# Designing a minibinder against a clostridial helix-turn-helix regulator

The target is a helix-turn-helix transcriptional regulator from Clostridia.

Target sequence: MYFYRIKELRKIRSLTQDEIATYLNISQNTYSNYENDVRKIPLPILIKLSRFYHVNLEYLLGLTDYSEPLPPE

Starting minibinder sequence: DGLMVVIDIAIDYAKDKGEEYRGIYRLFKKLKKASREGESFEELLRIIEEAKREVEELGHNIENAMLLLRMLERQLRRMQ

Predicted complex (target, then binder):
């Protein structure tokens, strides 16, 4: 089971599931399944979400409390 | 633990890439087993480095796989 911050980030930004799904170019149902742990999120979708919310992937996955994008390698 | 979270994402990614990633998929599965069995930091790092070499040998569309491998190494080093 993954601990994704995507629901928290969406709610903080007062965004609907439909608005995020539109950005990701997927259906609202597909996004809802991702957000509610019905289906695992593919890495490409996680990357798009990290870019949208301007946070690093480890923060998005709940692995750190440091949210700022990591420096380029 | 954070290493296992990233390992599972890496396994799924390699599986979805298909036959081209079969060797990399096997290395991620090996990494998962070694992690669950409590193998040393050096052994886990060796598996990660072998996976990096196999990804680099693909020569195309490797950015996501390399991102995962950098995340794996970061998580492993945080366990020290």

All structures and binding outcomes here come from computed models of the complex, not from measurements.

## Helix 1 and the target's N-terminus

Trial 1 makes two substitutions in the starting binder, V5T and K30R. Val5, in helix 1, rests against target Leu63, while Lys30, in helix 2, has no lasting contact with the target. The predicted effect is to improve binding. Thr5 keeps the Leu63 contact and also reaches target Met1 and Phe3, although binder Leu67 loses touch with target Leu57. Threonine is about the size of valine but carries a hydroxyl, which may suit a partly exposed site. Arg30 stays off the target, so Thr5 is the likelier contributor. Both substitutions are carried forward into the parent, the best design so far, on which new trials are built.

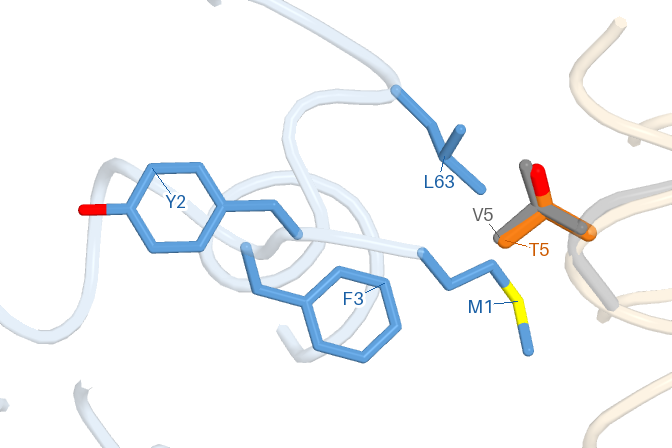
V5T beside target Met1, Tyr2, Phe3 and Leu63, with the old side chain in gray, the new one in orange and target residues in blue. Only one of the repeated predictions is pictured each time, with dashes for its possible hydrogen bonds; a bond that most other predictions lack is treated as absent in the text.

Trial 2 combines T5V with Y13H. In the parent, Thr5 touches target Met1, Phe3 and Leu63, and Tyr13 lies against target Leu43. Against the parent, the pair is predicted to give a poorer binder. Val5 retains only Met1, while His13 still meets Leu43. This fits a preference for threonine at position 5, though the smaller, more polar histidine may also cover the leucine less well.

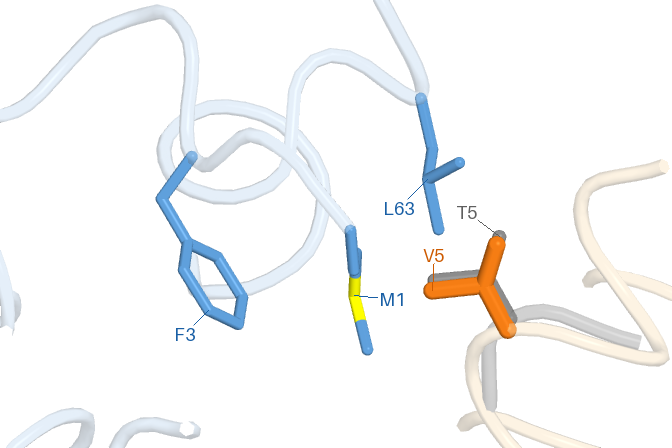
T5V beside target Met1, Phe3 and Leu63.

## Contacts along helices 1 and 4

Trial 3 introduces D12W and R74Y. Binder Asp12 forms a salt bridge with target Lys40, and Arg74, in helix 4, forms another with target Glu58. The computed result is much weaker binding. The variant cannot be placed reliably on the target, so its contacts are unknown. Replacing both charged partners with bulky, neutral rings probably costs electrostatic attraction, but the two effects cannot be separated.

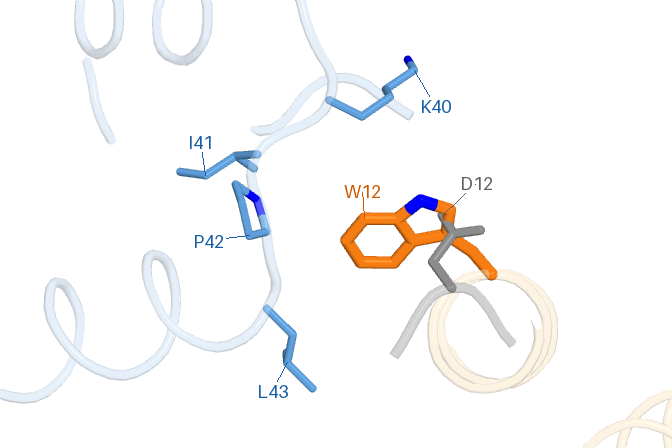
D12W with target Lys40, Ile41, Pro42 and Leu43.

Trial 4 makes Y13V and Q75K. Binder Tyr13 touches target Leu43, and Gln75 hydrogen-bonds to target Glu58. What these substitutions do to modelled binding is reduce it sharply. Val13 only grazes Leu43, while Lys75 meets target Leu63 and hydrogen-bonds to its backbone. Binder Val6, Ile9 and Asp12 gain packing against target Leu63, Phe3 and Lys40, respectively. New contacts need not mean a better interface: valine may be too short to cover Leu43, and losing the hydrogen bond to Glu58 may add to the cost.

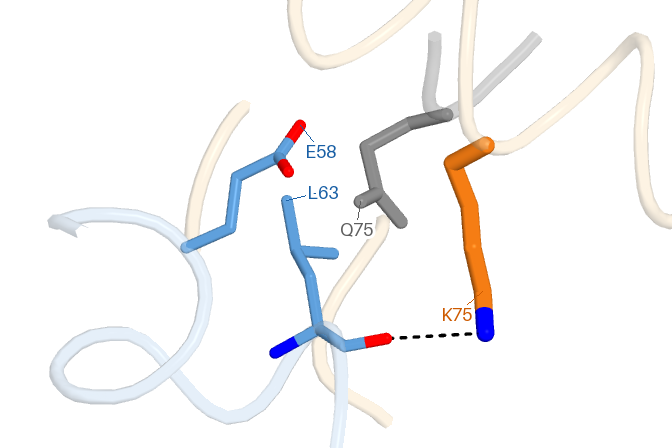
Q75K beside target Glu58 and Leu63.

Trial 5 pairs I9L with E63D. Binder Ile9 sits against target Leu43 and Leu61, whereas Glu63 just brushes target Arg51. The variant is expected to be a far poorer binder than the parent. Leu9 keeps Leu61 but loses Leu43, and the shorter Asp63 has no persistent contact. Leucine and isoleucine are equal in size but branch at different carbons, so this patch may be sensitive to shape as well as hydrophobicity. A contribution from E63D cannot be excluded.

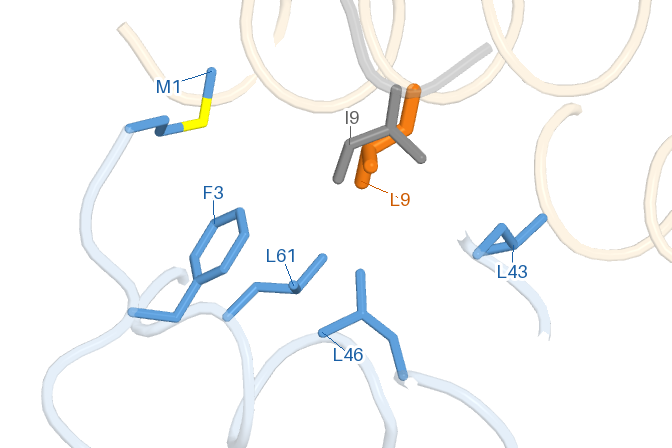
I9L among target Met1, Phe3, Leu43, Leu46 and Leu61.

Trial 6 changes two helix 4 arginines with R70N and R74W. Arg70 makes a glancing contact with target Glu73, and Arg74 pairs with target Glu58. Much weaker binding is computed for this variant. Neither Asn70 nor Trp74 holds a contact with the target. This acidic stretch probably favors long, positive side chains, which would fit the large loss in both trials that replace Arg74.

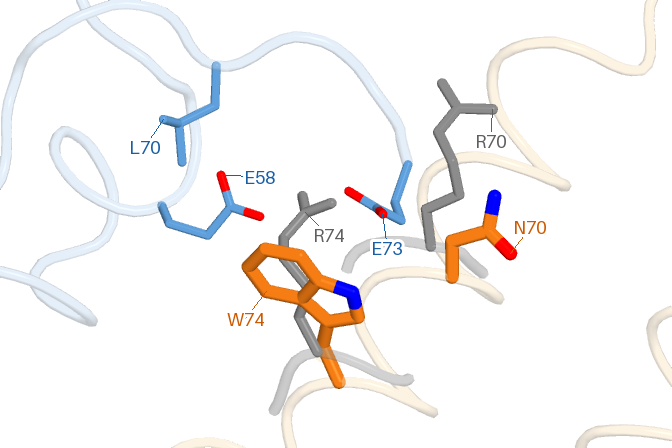
R74W and R70N with target Glu58, Leu70 and Glu73.

Trial 7 makes K17Q and N64P. Binder Lys17 does not engage the target, while Asn64 touches target Leu43 and Ile47. Relative to the parent, the predicted effect is reduced binding. Gln17 remains unengaged, Pro64 keeps only Ile47, and binder Leu67 regains target Leu57. Proline lacks asparagine's side-chain amide and constrains the backbone, and either difference could disturb the fit of helix 4.

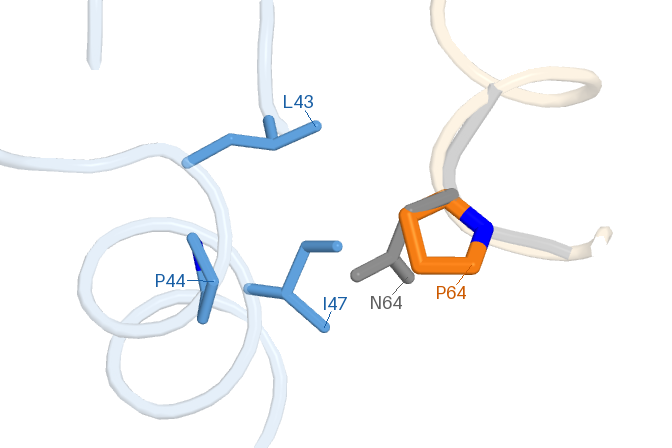
N64P beside target Leu43, Pro44 and Ile47.

Trial 8 introduces T5M and L68F. Binder Thr5 contacts target Met1, Phe3 and Leu63, and Leu68 leans on target Leu43. Together the substitutions are predicted to leave a far poorer binder. No dependable arrangement of the complex emerges, so contacts cannot explain the result. Both side chains grow, and one or both may overfill the available space.

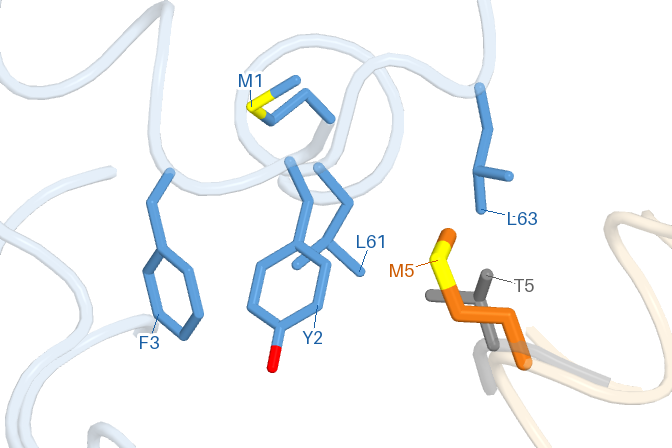
T5M with target Met1, Tyr2, Phe3, Leu61 and Leu63.

## Helix 4 and the surface around target Ile47 and Glu58

Trial 9 makes L67I and R78K, still on the parent from trial 1. Binder Leu67 touches target Ile47, and Arg78 skims target Glu58, Leu63 and Thr64. The computed result is tighter binding. Ile67 stays on Ile47, and Lys78 hydrogen-bonds to the backbone of Leu63. Binder Tyr13 gains target Pro44 and binder Met71 gains target Leu61, while Asn64 loses target Leu43 and Gln75 loses its hydrogen bond to target Glu58. The new backbone bond, a subtle repacking, or both could account for the gain. This variant becomes the parent, with both substitutions kept.

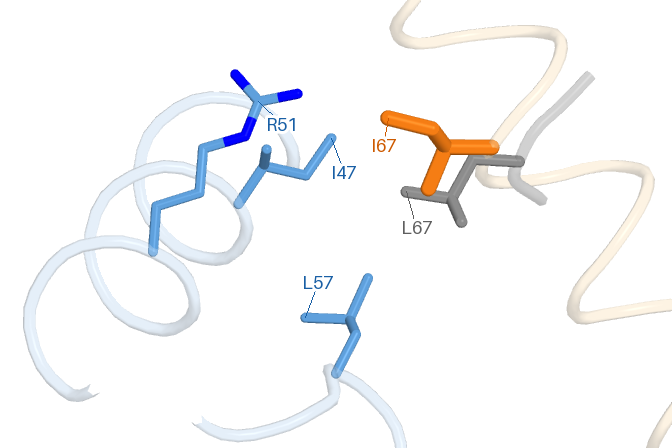
L67I beside target Ile47, Arg51 and Leu57.

Trial 10 combines N64D and M71Y. In the new parent, Asn64 touches target Ile47, and Met71 lies across target Leu57, Glu58 and Leu61. The modelled effect is to reduce binding greatly. The binder's placement is too uncertain to read contacts from. A negative charge beside Ile47 could be unfavorable, and a rigid tyrosine ring may not fit where flexible methionine does.

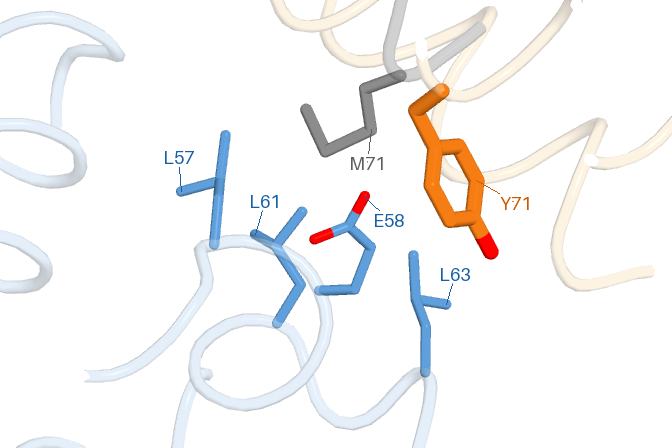
M71Y with target Leu57, Glu58, Leu61 and Leu63.

Trial 11 pairs M71Y with K15H. Binder Lys15 has no regular partner on the target, while Met71 occupies the target's Leu57, Glu58 and Leu61 site. Against the parent, the prediction is a much poorer binder. The binder shifts, and Tyr71 meets target Asn56, Glu58, Leu70 and Pro71, hydrogen-bonding to Glu58. Binder Ile67 reaches target Glu73, and Arg74 trades its salt bridge with target Glu58 for one with Glu68 while leaving Leu70. Binder Lys78 loses its backbone hydrogen bond. A plausible reading is that tyrosine cannot settle between the two leucines and displaces the helix.

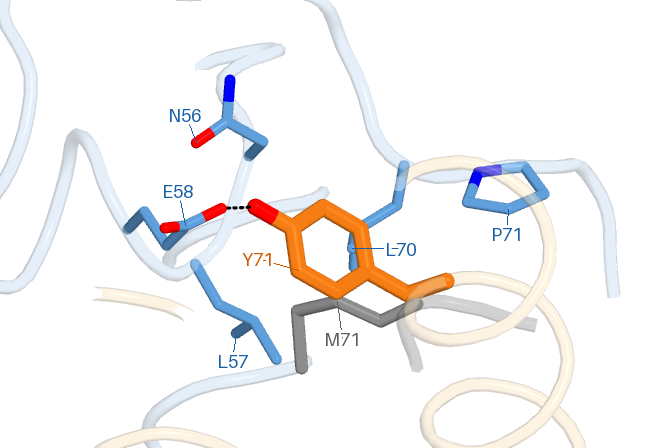
M71Y with target Asn56, Leu57, Glu58, Leu70 and Pro71, with the old binder laid onto the new pose.

Trial 12 makes K33R and M71Y. Lys33, in binder helix 2, stays clear of the target, and Met71 again starts against target Leu57, Glu58 and Leu61. Far weaker binding is computed. The model gives no trustworthy pose. Because K33R preserves charge away from the interface, suspicion falls mainly on the tyrosine.

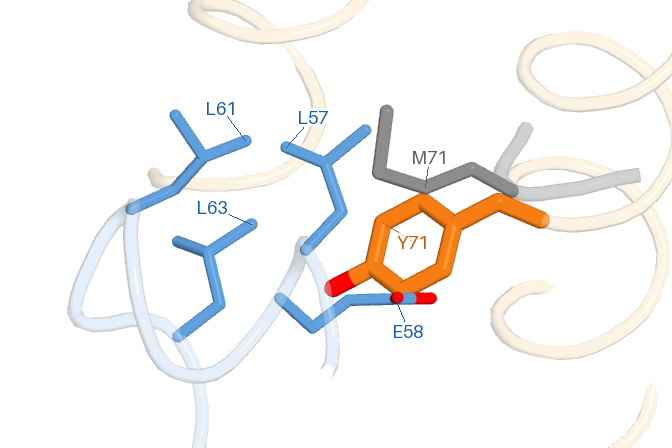
M71Y with target Leu57, Glu58, Leu61 and Leu63, with the variant laid onto the parent's pose.

## The helix 4 face and positions beyond it

Trial 13 introduces R36E and N64D. Arg36, in binder helix 2, has no stable target contact, and Asn64 touches target Ile47. The predicted effect is to reduce binding, though less severely than in trial 10. Asp64 still touches Ile47 and Glu36 stays off the target, so the contacts do not explain the loss. Placing a carboxylate against a hydrophobic residue may be costly, as may making the binder more negative when it faces target glutamates.

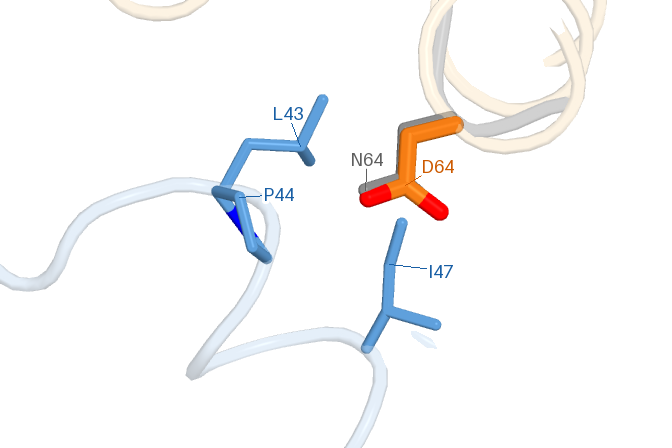
N64D beside target Leu43, Pro44 and Ile47.

Trial 14 makes K15H and L76A. Neither Lys15 nor Leu76 of the binder consistently touches the target. The pair is expected to leave a poorer binder than the parent. His15 and Ala76 make no contacts either, but binder Met71 loses target Leu61. Leu76 may support helix 4 from within the binder, so that shortening it loosens the interface indirectly, although K15H could also play a part.

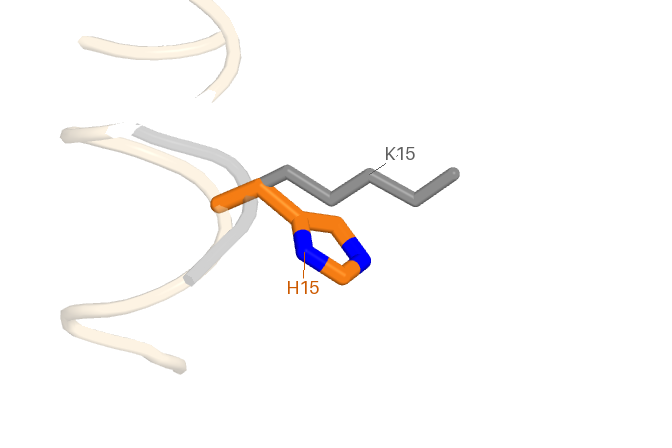
K15H, with no target residue close enough to be drawn.

Trial 15 exchanges basic residues in binder helix 2 with R30K and K33R. Arg30 and Lys33 both lie outside the interface. Computed binding is essentially unaltered, and the parent is retained. The new side chains also stay off the target and keep the same charge, which probably explains the tolerance. Since R30K undoes one substitution from trial 1, this supports V5T as the source of that earlier gain.

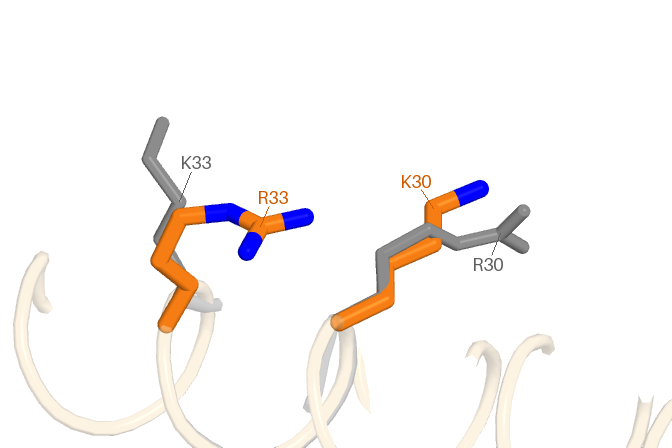
R30K and K33R, with no target residue near enough to be shown.

Trial 16 combines M71Y with R77E. Binder Met71 contacts target Leu57, Glu58 and Leu61, while Arg77 has no settled target partner. What the pair does to predicted binding is reduce it heavily. The complex is too uncertain for contacts to be assigned. The charge reversal may contribute, but every variant carrying M71Y fares far worse whatever accompanies it, which points to tyrosine as the shared problem.

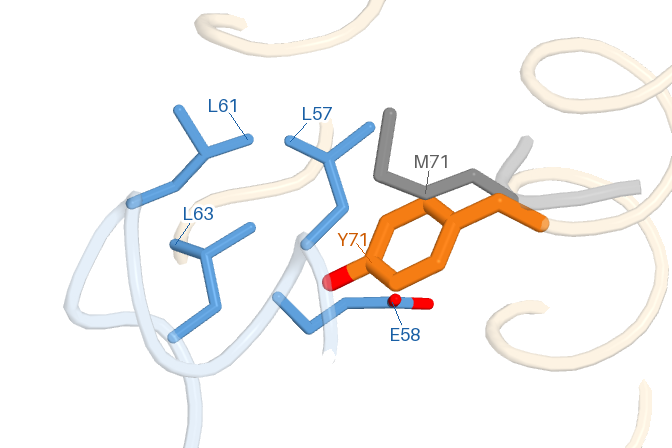
M71Y beside target Leu57, Glu58, Leu61 and Leu63, with the variant laid onto the parent's pose.

## The interface as a whole

The best design is the one from trial 9, carrying V5T, K30R, L67I and R78K. It is predicted to bind far better than the starting design, and its interface is modelled with confidence.

Final sequence: DGLMTVIDIAIDYAKDKGEEYRGIYRLFKRLKKASREGESFEELLRIIEEAKREVEELGHNIENAMILLRMLERQLRKMQ

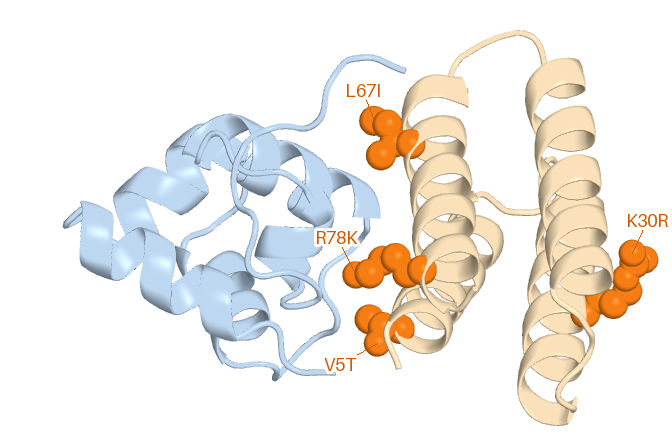
The whole final complex, with the target in pale blue, the binder in pale orange and the side chains that differ from the start as orange spheres.

The predictions favor a binder that covers the target's hydrophobic patch with closely fitted side chains from helices 1 and 4. Because the substitutions come in pairs, the preferences at single positions remain inferences. On helix 1, they are a small threonine at 5 against target Met1 and Phe3, isoleucine at 9 against Leu43 and Leu61, and a large aromatic tyrosine at 13 over Leu43 and Pro44. On helix 4, they are neutral asparagine at 64 and isoleucine at 67 against target Ile47, leucine at 68 against Leu43, and flexible methionine at 71 across Leu57, Glu58 and Leu61.

Around that patch, the predictions favor complementary charges: binder Asp12 for target Lys40, Arg70 for target Glu73 and Arg74 for target Glu58, with Lys78 reaching the backbone of target Leu63. Exchanges between lysine and arginine at binder positions 30 and 33 appear to be tolerated.

The clearest thing to avoid is tyrosine at binder position 71. The predictions also disfavor variants that replace salt-bridging residues with aromatic rings, enlarge 5 and 68 together, move the branch at 9, shrink 13, put proline or aspartate at 64, or trim Leu76, even though that binder residue makes no direct contact with the target.